# Mutations at a nanobody interface with Bacteroidales TsaE

A helical tyrosine, offering both an aromatic ring and a hydroxyl, distinguished the site studied on the tRNA threonylcarbamoyladenosine biosynthesis protein TsaE from Bacteroidales. Beside it lay nonpolar side chains and an aspartate-rich loop. All structures and binding outcomes described here were predicted by computation, and none came from an experiment.

Target sequence: MKTEFEYTLDEIESAASEIIKAFDGRKIVRFIGEMGAGKTTMIKSLCKLLGVDEEVTSPTFAIVNEYEGAGCRVFHFDFYRVKNQQEAIDLGLADYFYSGEYVFMEWPQLVDDFMPDDVVTLTIKEIDPTKRHATVEFA

Starting nanobody: QVQLQESGGGLVQPGGSLRLSCAASGSIFLISTAGWYRQAPGKQRELVAAIFGKGPTDYADSVKGRFTISRDNAKNTVYLQMNSLKPEDTAVYYCTALFPGLPDPYWGQGTQVTVSS

Modelled complex:
């Protein structure tokens, strides 16, 4: 399944609403894009749709942040600083995958071998400073 | 109507072995990832072993070297081989799995393992 979107930053809330529908109920999502492409900005909008009221920022040394939504939780991972697969295992990925909650992963390439077969991949590319192209894909 | 059915639990003496099985039914898809959790009375449920989509495994420190998770795709079944069992391994063991196209993990009903002299 592959669905494409274009949006400006002013449209990001409307785009996030359509993007989450394209997940087709899937909760485990990898976010792909260059630095500055708008991954964290989209994650903020998705979290808002899920009822998260607190400030959403990219994790730093914690590697994962947990947010309370409306009837759900969101686990927001940033694997940018993760050095090897053993470090990812030590984070307890299984507990997050089996939680039944949303799992949003930035910089997920190191952990590709751990992904469920139909993990959602949301790819975001900058077209110009205000416009983005997004692709939602899963097997 | 996807269901996970555990079997293989029981009573065993310390130092003994058991093999737990978790068979999936009602799905046309193979188990994508699977894990075994356990819960002893008065304790929180804890991960024992996991096998991920492309084969990486994870084990609780307390079972490393004694327990082995594996799967048989032809039977759509996940196993936990438990060797050198200790009284501390006494718990209800639960199987969990993710399936393609299904958003939530599935859980078995649990099977009791009792390690006692």
């Amino acid at each position: 399944m592959k669905t494409e979107f274009e949006y400006t930053l002013d449209e990001i809330e409307s785009a996030a609403s359509e993007i989450i529908k394209a997940f087709d109920g899937r909760k485990i999502v990898r976010f792909i894009g260059e630095m500055g492409a708008g991954k964290t900005t989209m994650i903020k909008s998705l979290c808002k749709l899920l009822g998260v009221d607190e400030e959403v920022t990219s994790p730093t040394f914690a590697i994962v942040n947990e947010y309370e939504g409306a009837g759900c939780r969101v686990f927001h991972f940033d694997f940018y600083r993760v050095k090897n697969q053993q470090e990812a295992i030590d984070l307890g990925l299984a507990d997050y995958f089996y939680s039944g909650e949303y799992v949003f992963m930035e910089w997920p390439q190191l952990v590709d071998d751990f992904m469920p077969d139909d993990v959602v991949t949301l790819t975001i590319k900058e077209i110009d400073p205000t416009k983005r192209h997004a692709t939602v894909e899963f097997a | 109507q996807v269901q996970l059915q555990e079997s293989g639990g029981g009573l065993v003496q310390p130092g003994g072995s058991l093999r737990l099985s978790c068979a999936a039914s009602g799905s046309i898809f193979l188990i994508s990832t699977a894990g075994w959790y356990r819960q002893a009375p008065g304790k929180q449920r804890e991960l024992v072993a996991a096998i991920f989509g492309k084969g990486p495994t994870d084990y609780a420190d307390s079972v490393k070297g004694r327990f082995t998770i594996s799967r048989d795709n032809a039977k759509n079944t996940v196993y936990l081989q438990m060797n050198s069992l200790k009284p501390e391994d006494t718990a209800v063991y639960y199987c969990t799995a993710l399936f393609p196209g299904l958003p939530d993990p599935y859980w078995g009903q649990g099977t009791q393992v009792t390690v006692s002299s």

Residues were numbered sequentially along each chain, without an antibody numbering scheme. Initially, binder T33, A34, Y37, T96, L98 and P105 surrounded that tyrosine, target Y98, while the binding loops CDR1, CDR2 and CDR3 all reached the target's acidic loop, D112 to D118. Each mutant was made from, and compared with, the best design so far, termed the working design.

## 1. P56->R

For the P56->R mutant, predicted affinity fell relative to the starting design. In CDR2, proline had rested against target D113 and F114, whereas arginine kept only F114. Binder K54 also lost its backbone hydrogen bond to target D113, and binder F52 left target L93, suggesting a less well seated loop.

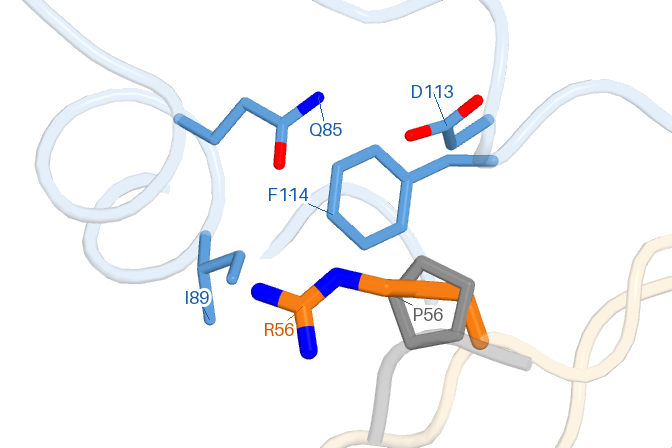
P56->R, with the old side chain gray, the new one orange, and target Q85, I89, D113 and F114 blue. Dashes in these pictures mark polar contacts in a single prediction; some don't hold up in repeat predictions, and the text doesn't count them.

## 2. A50->E

Checked in silico, A50->E looked like a severe downgrade. This CDR2 alanine had grazed target A94, and with glutamate no reliable complex could be modelled. A larger, charged group probably could not fit against this nonpolar surface.

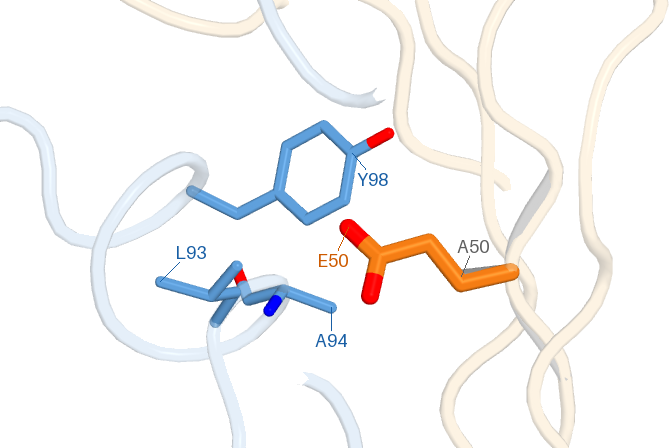
A50->E laid onto the earlier pose, near target L93, A94 and Y98.

## 3. F29->Y/P100->G

With F29->Y/P100->G, engagement with the target was predicted to improve, and this became the working design. Neither aromatic residue at CDR1 position 29 made a lasting contact. In CDR3, glycine only brushed target D118, against which proline had packed. These contacts did not explain the gain.

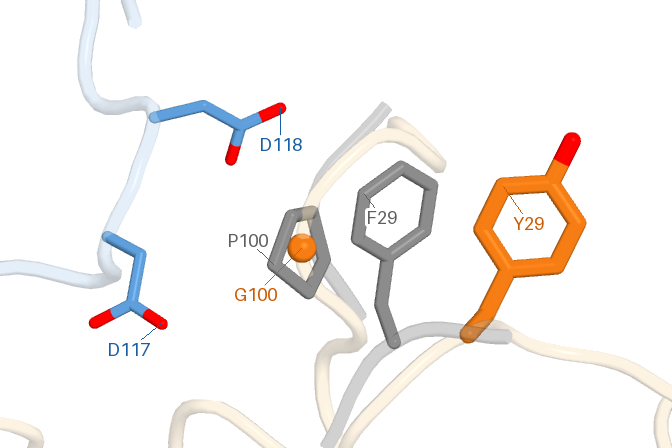
F29->Y/P100->G, with target D117 and D118.

## 4. S32->D/P56->R/G100->R

For S32->D/P56->R/G100->R, computed affinity rose, and all three mutations were carried forward. Binder R56 and R100 formed new salt bridges with target D113 and D117, respectively. In CDR1, D32 kept serine's hydrogen bond to the target D117 backbone and reached that of D118, despite lying near the like charge of D117.

Complementing the acidic loop plausibly helped, although no mutation could be credited individually. Binder R56 had formed no salt bridge when introduced alone, so its effect may have depended on its surroundings.

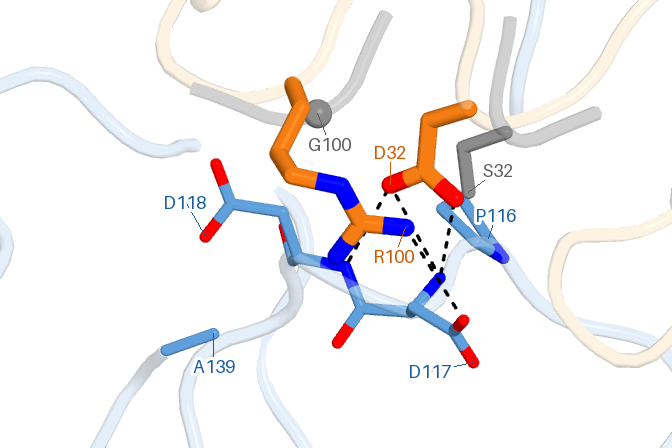
S32->D/G100->R, with target P116, D117 and D118.

## 5. F52->L/L98->Y/P103->G

In the model, F52->L/L98->Y/P103->G appeared much weaker. Binder F52 had covered target A94, F97, F114 and M115, but leucine reached only F114. The new CDR3 tyrosine gained contacts, including a hydrogen bond to the target F97 backbone, while binder position 103 stayed peripheral. Lost aromatic packing may have outweighed the additions.

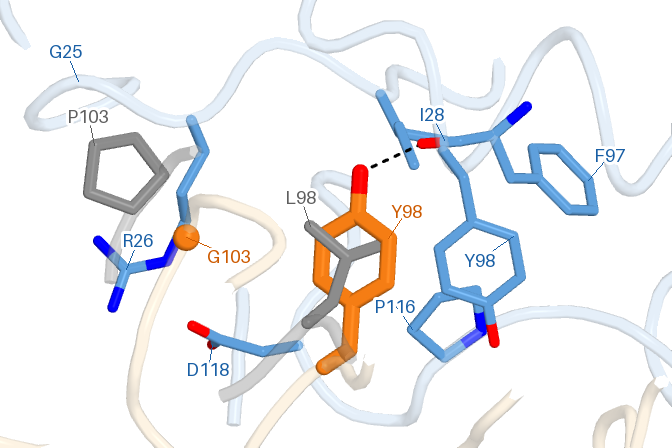
L98->Y/P103->G, with target R26, I28, F97, Y98 and P116.

## 6. G35->L/D104->Y

Taking on G35->L/D104->Y was expected to impair binding greatly, and no dependable pose emerged. The backbone of binder G35 had hydrogen-bonded to target Y98, and binder D104 had paired with target K27. Crowding near the target tyrosine, loss of the salt bridge, or both could have been responsible.

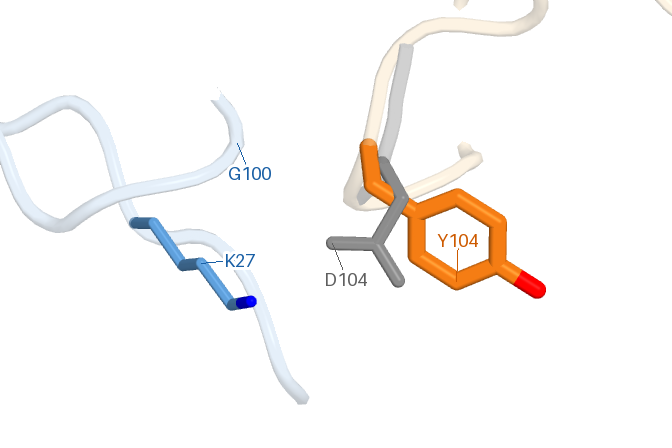
D104->Y superimposed on the earlier pose, with target K27 and G100.

## 7. F52->N/R56->M/P103->K

Predicted affinity dropped sharply for F52->N/R56->M/P103->K. Binder N52 traded nonpolar packing for hydrogen bonds to the target backbone from D113 to M115, and binder M56 could not keep the salt bridge to D113. A new bridge from binder K103 to target D24 apparently failed to compensate.

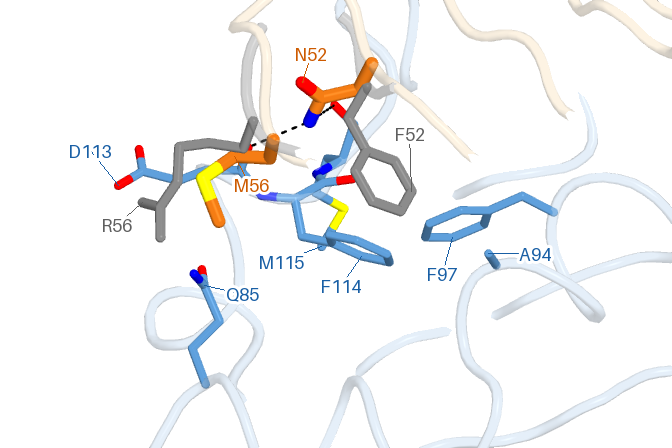
F52->N/R56->M, with target A94, F97, D113, F114 and M115.

## 8. T33->S

Evaluated computationally, T33->S looked like an upgrade and entered the working design. In CDR1, threonine had lain against target Y98 and P116. Serine retained P116 and hydrogen-bonded to Y98, while binder G35 lost its bond to that tyrosine. Removing the methyl group may have let the hydroxyl orient more favorably.

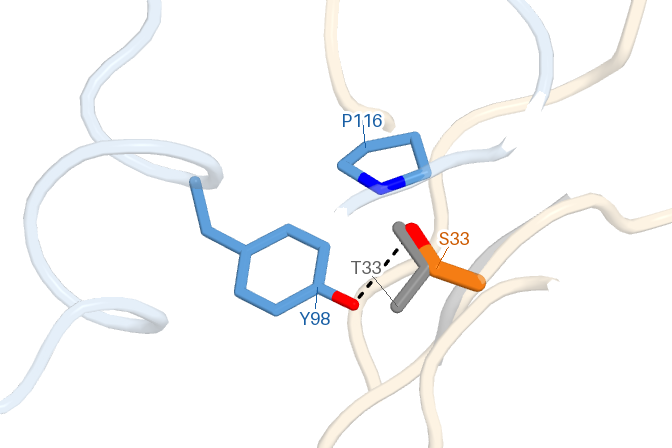
T33->S, with target Y98 and P116.

## 9. A34->V/G53->L

With A34->V/G53->L, modelled engagement was badly impaired, leaving no credible pose. Binder A34 and G53 had hydrogen-bonded through their backbones to target Y98 and M115, respectively. Such close approaches probably left little room for branched side chains.

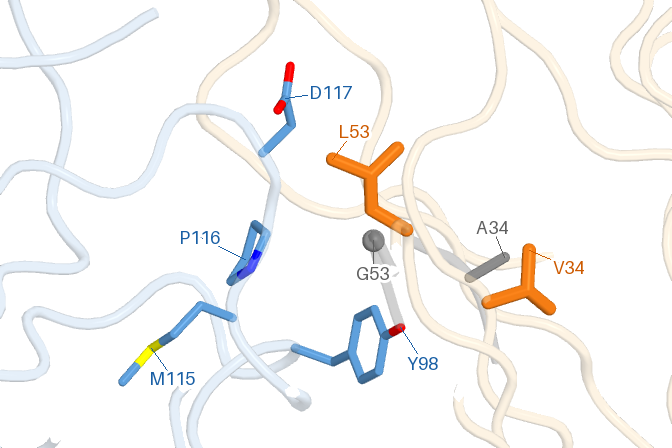
A34->V/G53->L, with target Y98, M115, P116 and D117.

## 10. G53->D

For G53->D, computed affinity fell steeply, and the binder could not be placed reliably. This isolated the CDR2 glycine that had bonded to the target M115 backbone. A side chain there may have obstructed that approach or strained the loop, with aspartate adding repulsion from target D117.

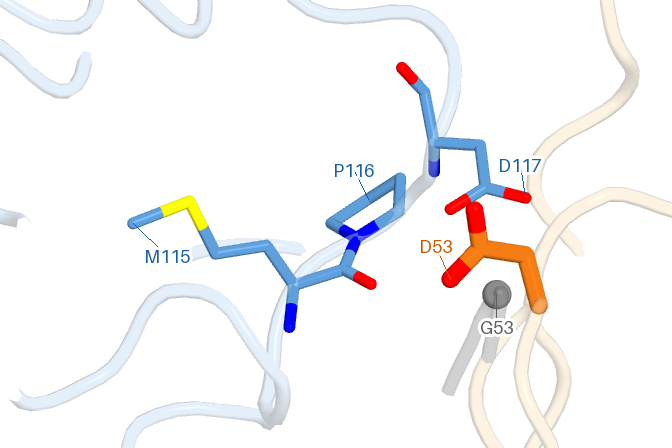
G53->D laid onto the earlier pose, beside target M115, P116 and D117.

## 11. F99->I

In silico, F99->I looked about neutral, and it was not retained. The CDR3 phenylalanine had only skimmed target D118, and isoleucine made no persistent contact. Binder L98 and R100 lost packing against target F97 and D117, respectively, at little apparent cost.

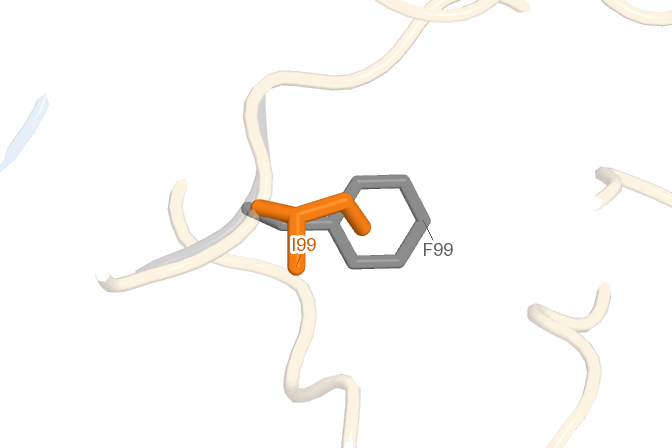
F99->I, with no target residue close enough to be drawn.

## 12. D32->R

Adopting D32->R was predicted to weaken engagement greatly. Arginine formed a salt bridge with target D118 but gave up aspartate's hydrogen bonds to the D117 and D118 backbone. Binder K54 also lost a salt bridge to target D117. Local hydrogen bonding thus seemed to matter more here than opposite charge.

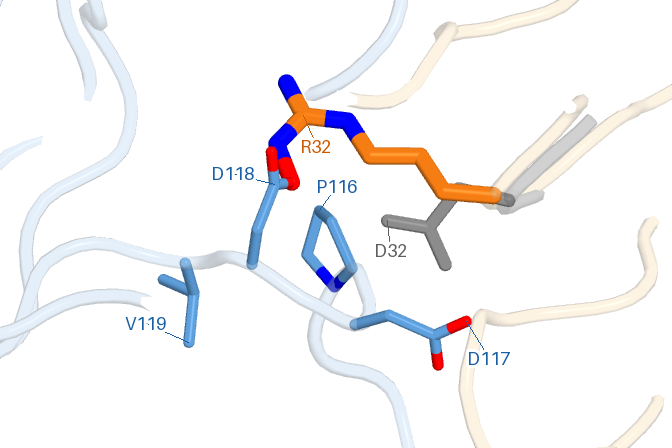
D32->R, with target P116, D117, D118 and V119.

## 13. S33->E/R56->P/R100->P

Modelled affinity declined heavily for S33->E/R56->P/R100->P, and the binder shifted position. Its residue 33 left target Y98 and P116 for F61, while the prolines removed the salt bridges to target D113 and D117. Disturbing both regions together probably undermined the original pose.

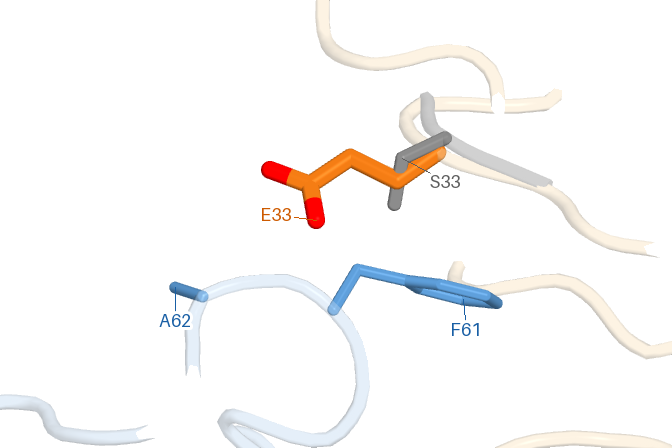
S33->E near target F61 and A62, with the old binder laid onto the new pose.

## 14. F52->D/L98->V/D104->V

By computation, F52->D/L98->V/D104->V was a major downgrade, with no trustworthy pose. It replaced the ring of binder F52 with a charge, shortened the leucine lying against target F97, Y98 and P116, and removed the partner of target K27. Any of these could have contributed.

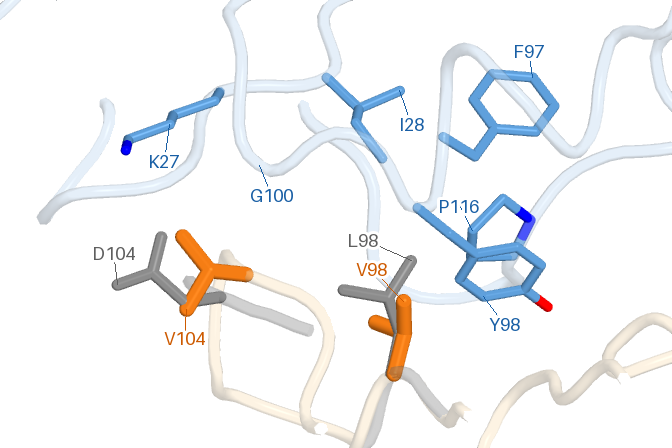
L98->V/D104->V overlaid on the earlier pose, with target K27, F97, Y98 and P116.

## 15. D32->N/L102->N

With D32->N/L102->N, binding was expected to be much poorer. Binder N32 kept the hydrogen bond to the target D117 backbone but lost that to D118, and binder K54 again lost its salt bridge. Binder L102 had made only a glancing contact with target D118, now absent, so position 32 was the likelier cause, though it was not isolated.

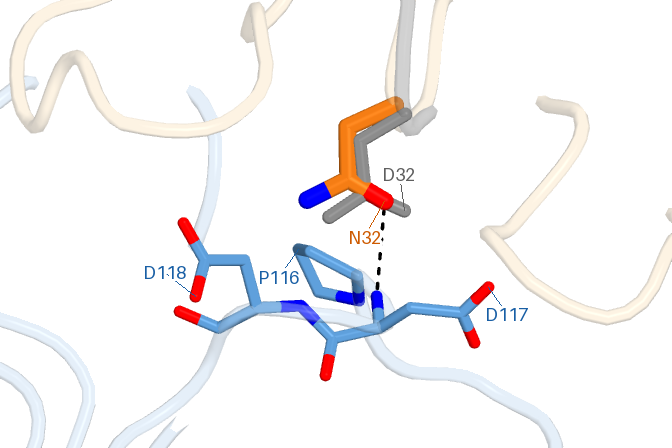
D32->N, with target P116, D117 and D118.

## 16. R56->P/F99->L

For R56->P/F99->L, predicted affinity decreased. Proline still lay against target D113 and F114 but offered no salt bridge, and binder L99 made no stable contact. Since isoleucine had been tolerated at position 99, losing the arginine was the more plausible explanation in this background.

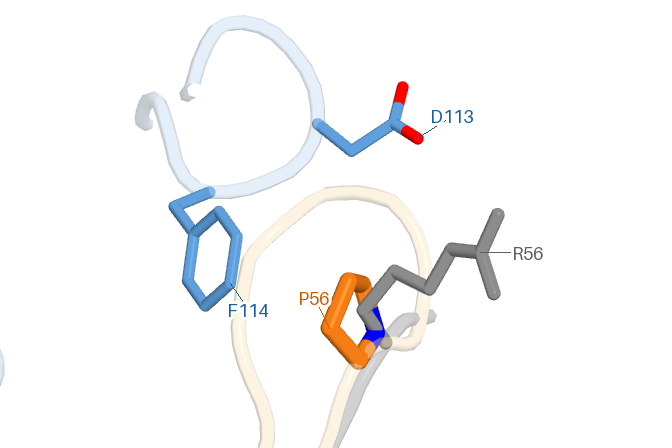
R56->P, with target D113 and F114.

## 17. T57->M/T96->S/F99->N

When modelled, T57->M/T96->S/F99->N looked far worse. Binder position 57 still brushed target F114, position 96 still met target Y98, and position 99 lost only a marginal contact with target D118. Binder framework residue L47 left target A94, but these modest changes did not explain so large a decline.

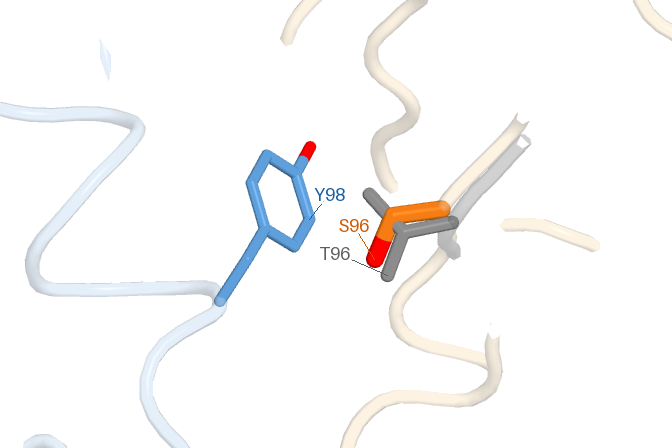
T96->S, with target Y98.

## 18. D32->E/G53->Y

Introducing D32->E/G53->Y was predicted to impair engagement severely, and no convincing complex resulted. Both original residues had hydrogen-bonded to the backbone of the target's acidic loop. The result matched the other replacements of binder G53, although the longer acid at position 32 may also have contributed.

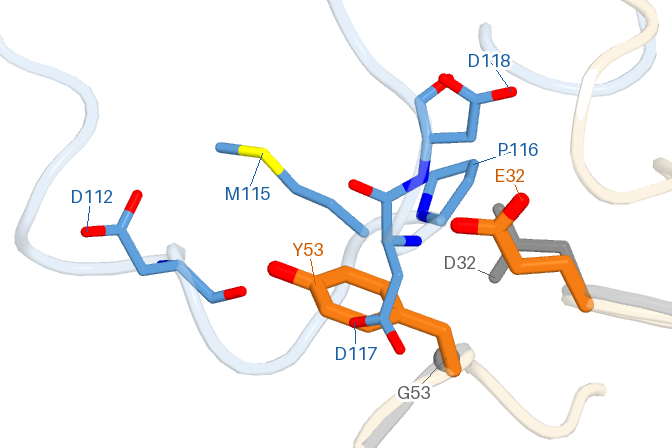
D32->E/G53->Y laid onto the earlier pose, with target M115, P116, D117 and D118.

## The final design and the preferences of the site

Mutant 8 was the best design overall, carrying F29->Y/S32->D/T33->S/P56->R/P100->R relative to the start. Its predicted binding was far better than that of the starting nanobody, and its interface was modelled with confidence.

Final sequence: QVQLQESGGGLVQPGGSLRLSCAASGSIYLIDSAGWYRQAPGKQRELVAAIFGKGRTDYADSVKGRFTISRDNAKNTVYLQMNSLKPEDTAVYYCTALFRGLPDPYWGQGTQVTVSS

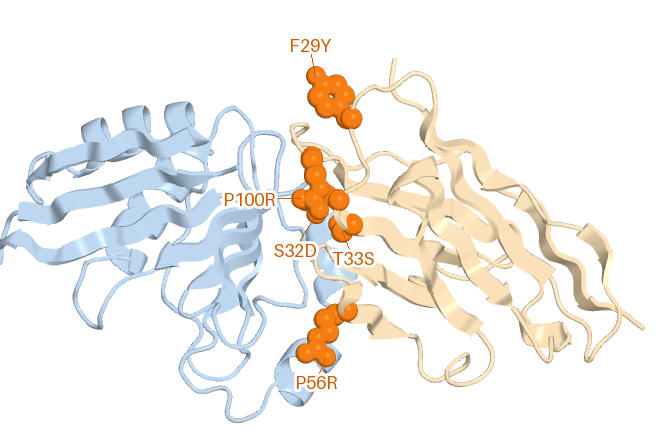
The final complex, with the target pale blue, the binder pale orange, and side chains differing from the start as orange spheres.

The predictions favored a close fit around target Y98, with small residues at binder positions 33 to 35 and packing from binder Y37, T96, L98 and P105. Beside these, the aromatic binder F52 covered the nonpolar patch of target A94, F97, F114 and M115.

Along the acidic loop, they favored binder K54, R56 and R100 as partners for target D113 and D117, together with binder D32 and G53 for hydrogen bonds to the target backbone. Binder D104 complemented target K27. Several of these preferences rested on contacts and combined mutations alone.

Single mutations argued most clearly against acidic side chains at binder positions 50 and 53 and against arginine at 32. Combined mutants also discouraged added bulk at 34, 35 or 53 and replacement of binder F52. Positive charge appeared useful where it added a salt bridge while preserving the close fit to the target backbone from M115 to D118.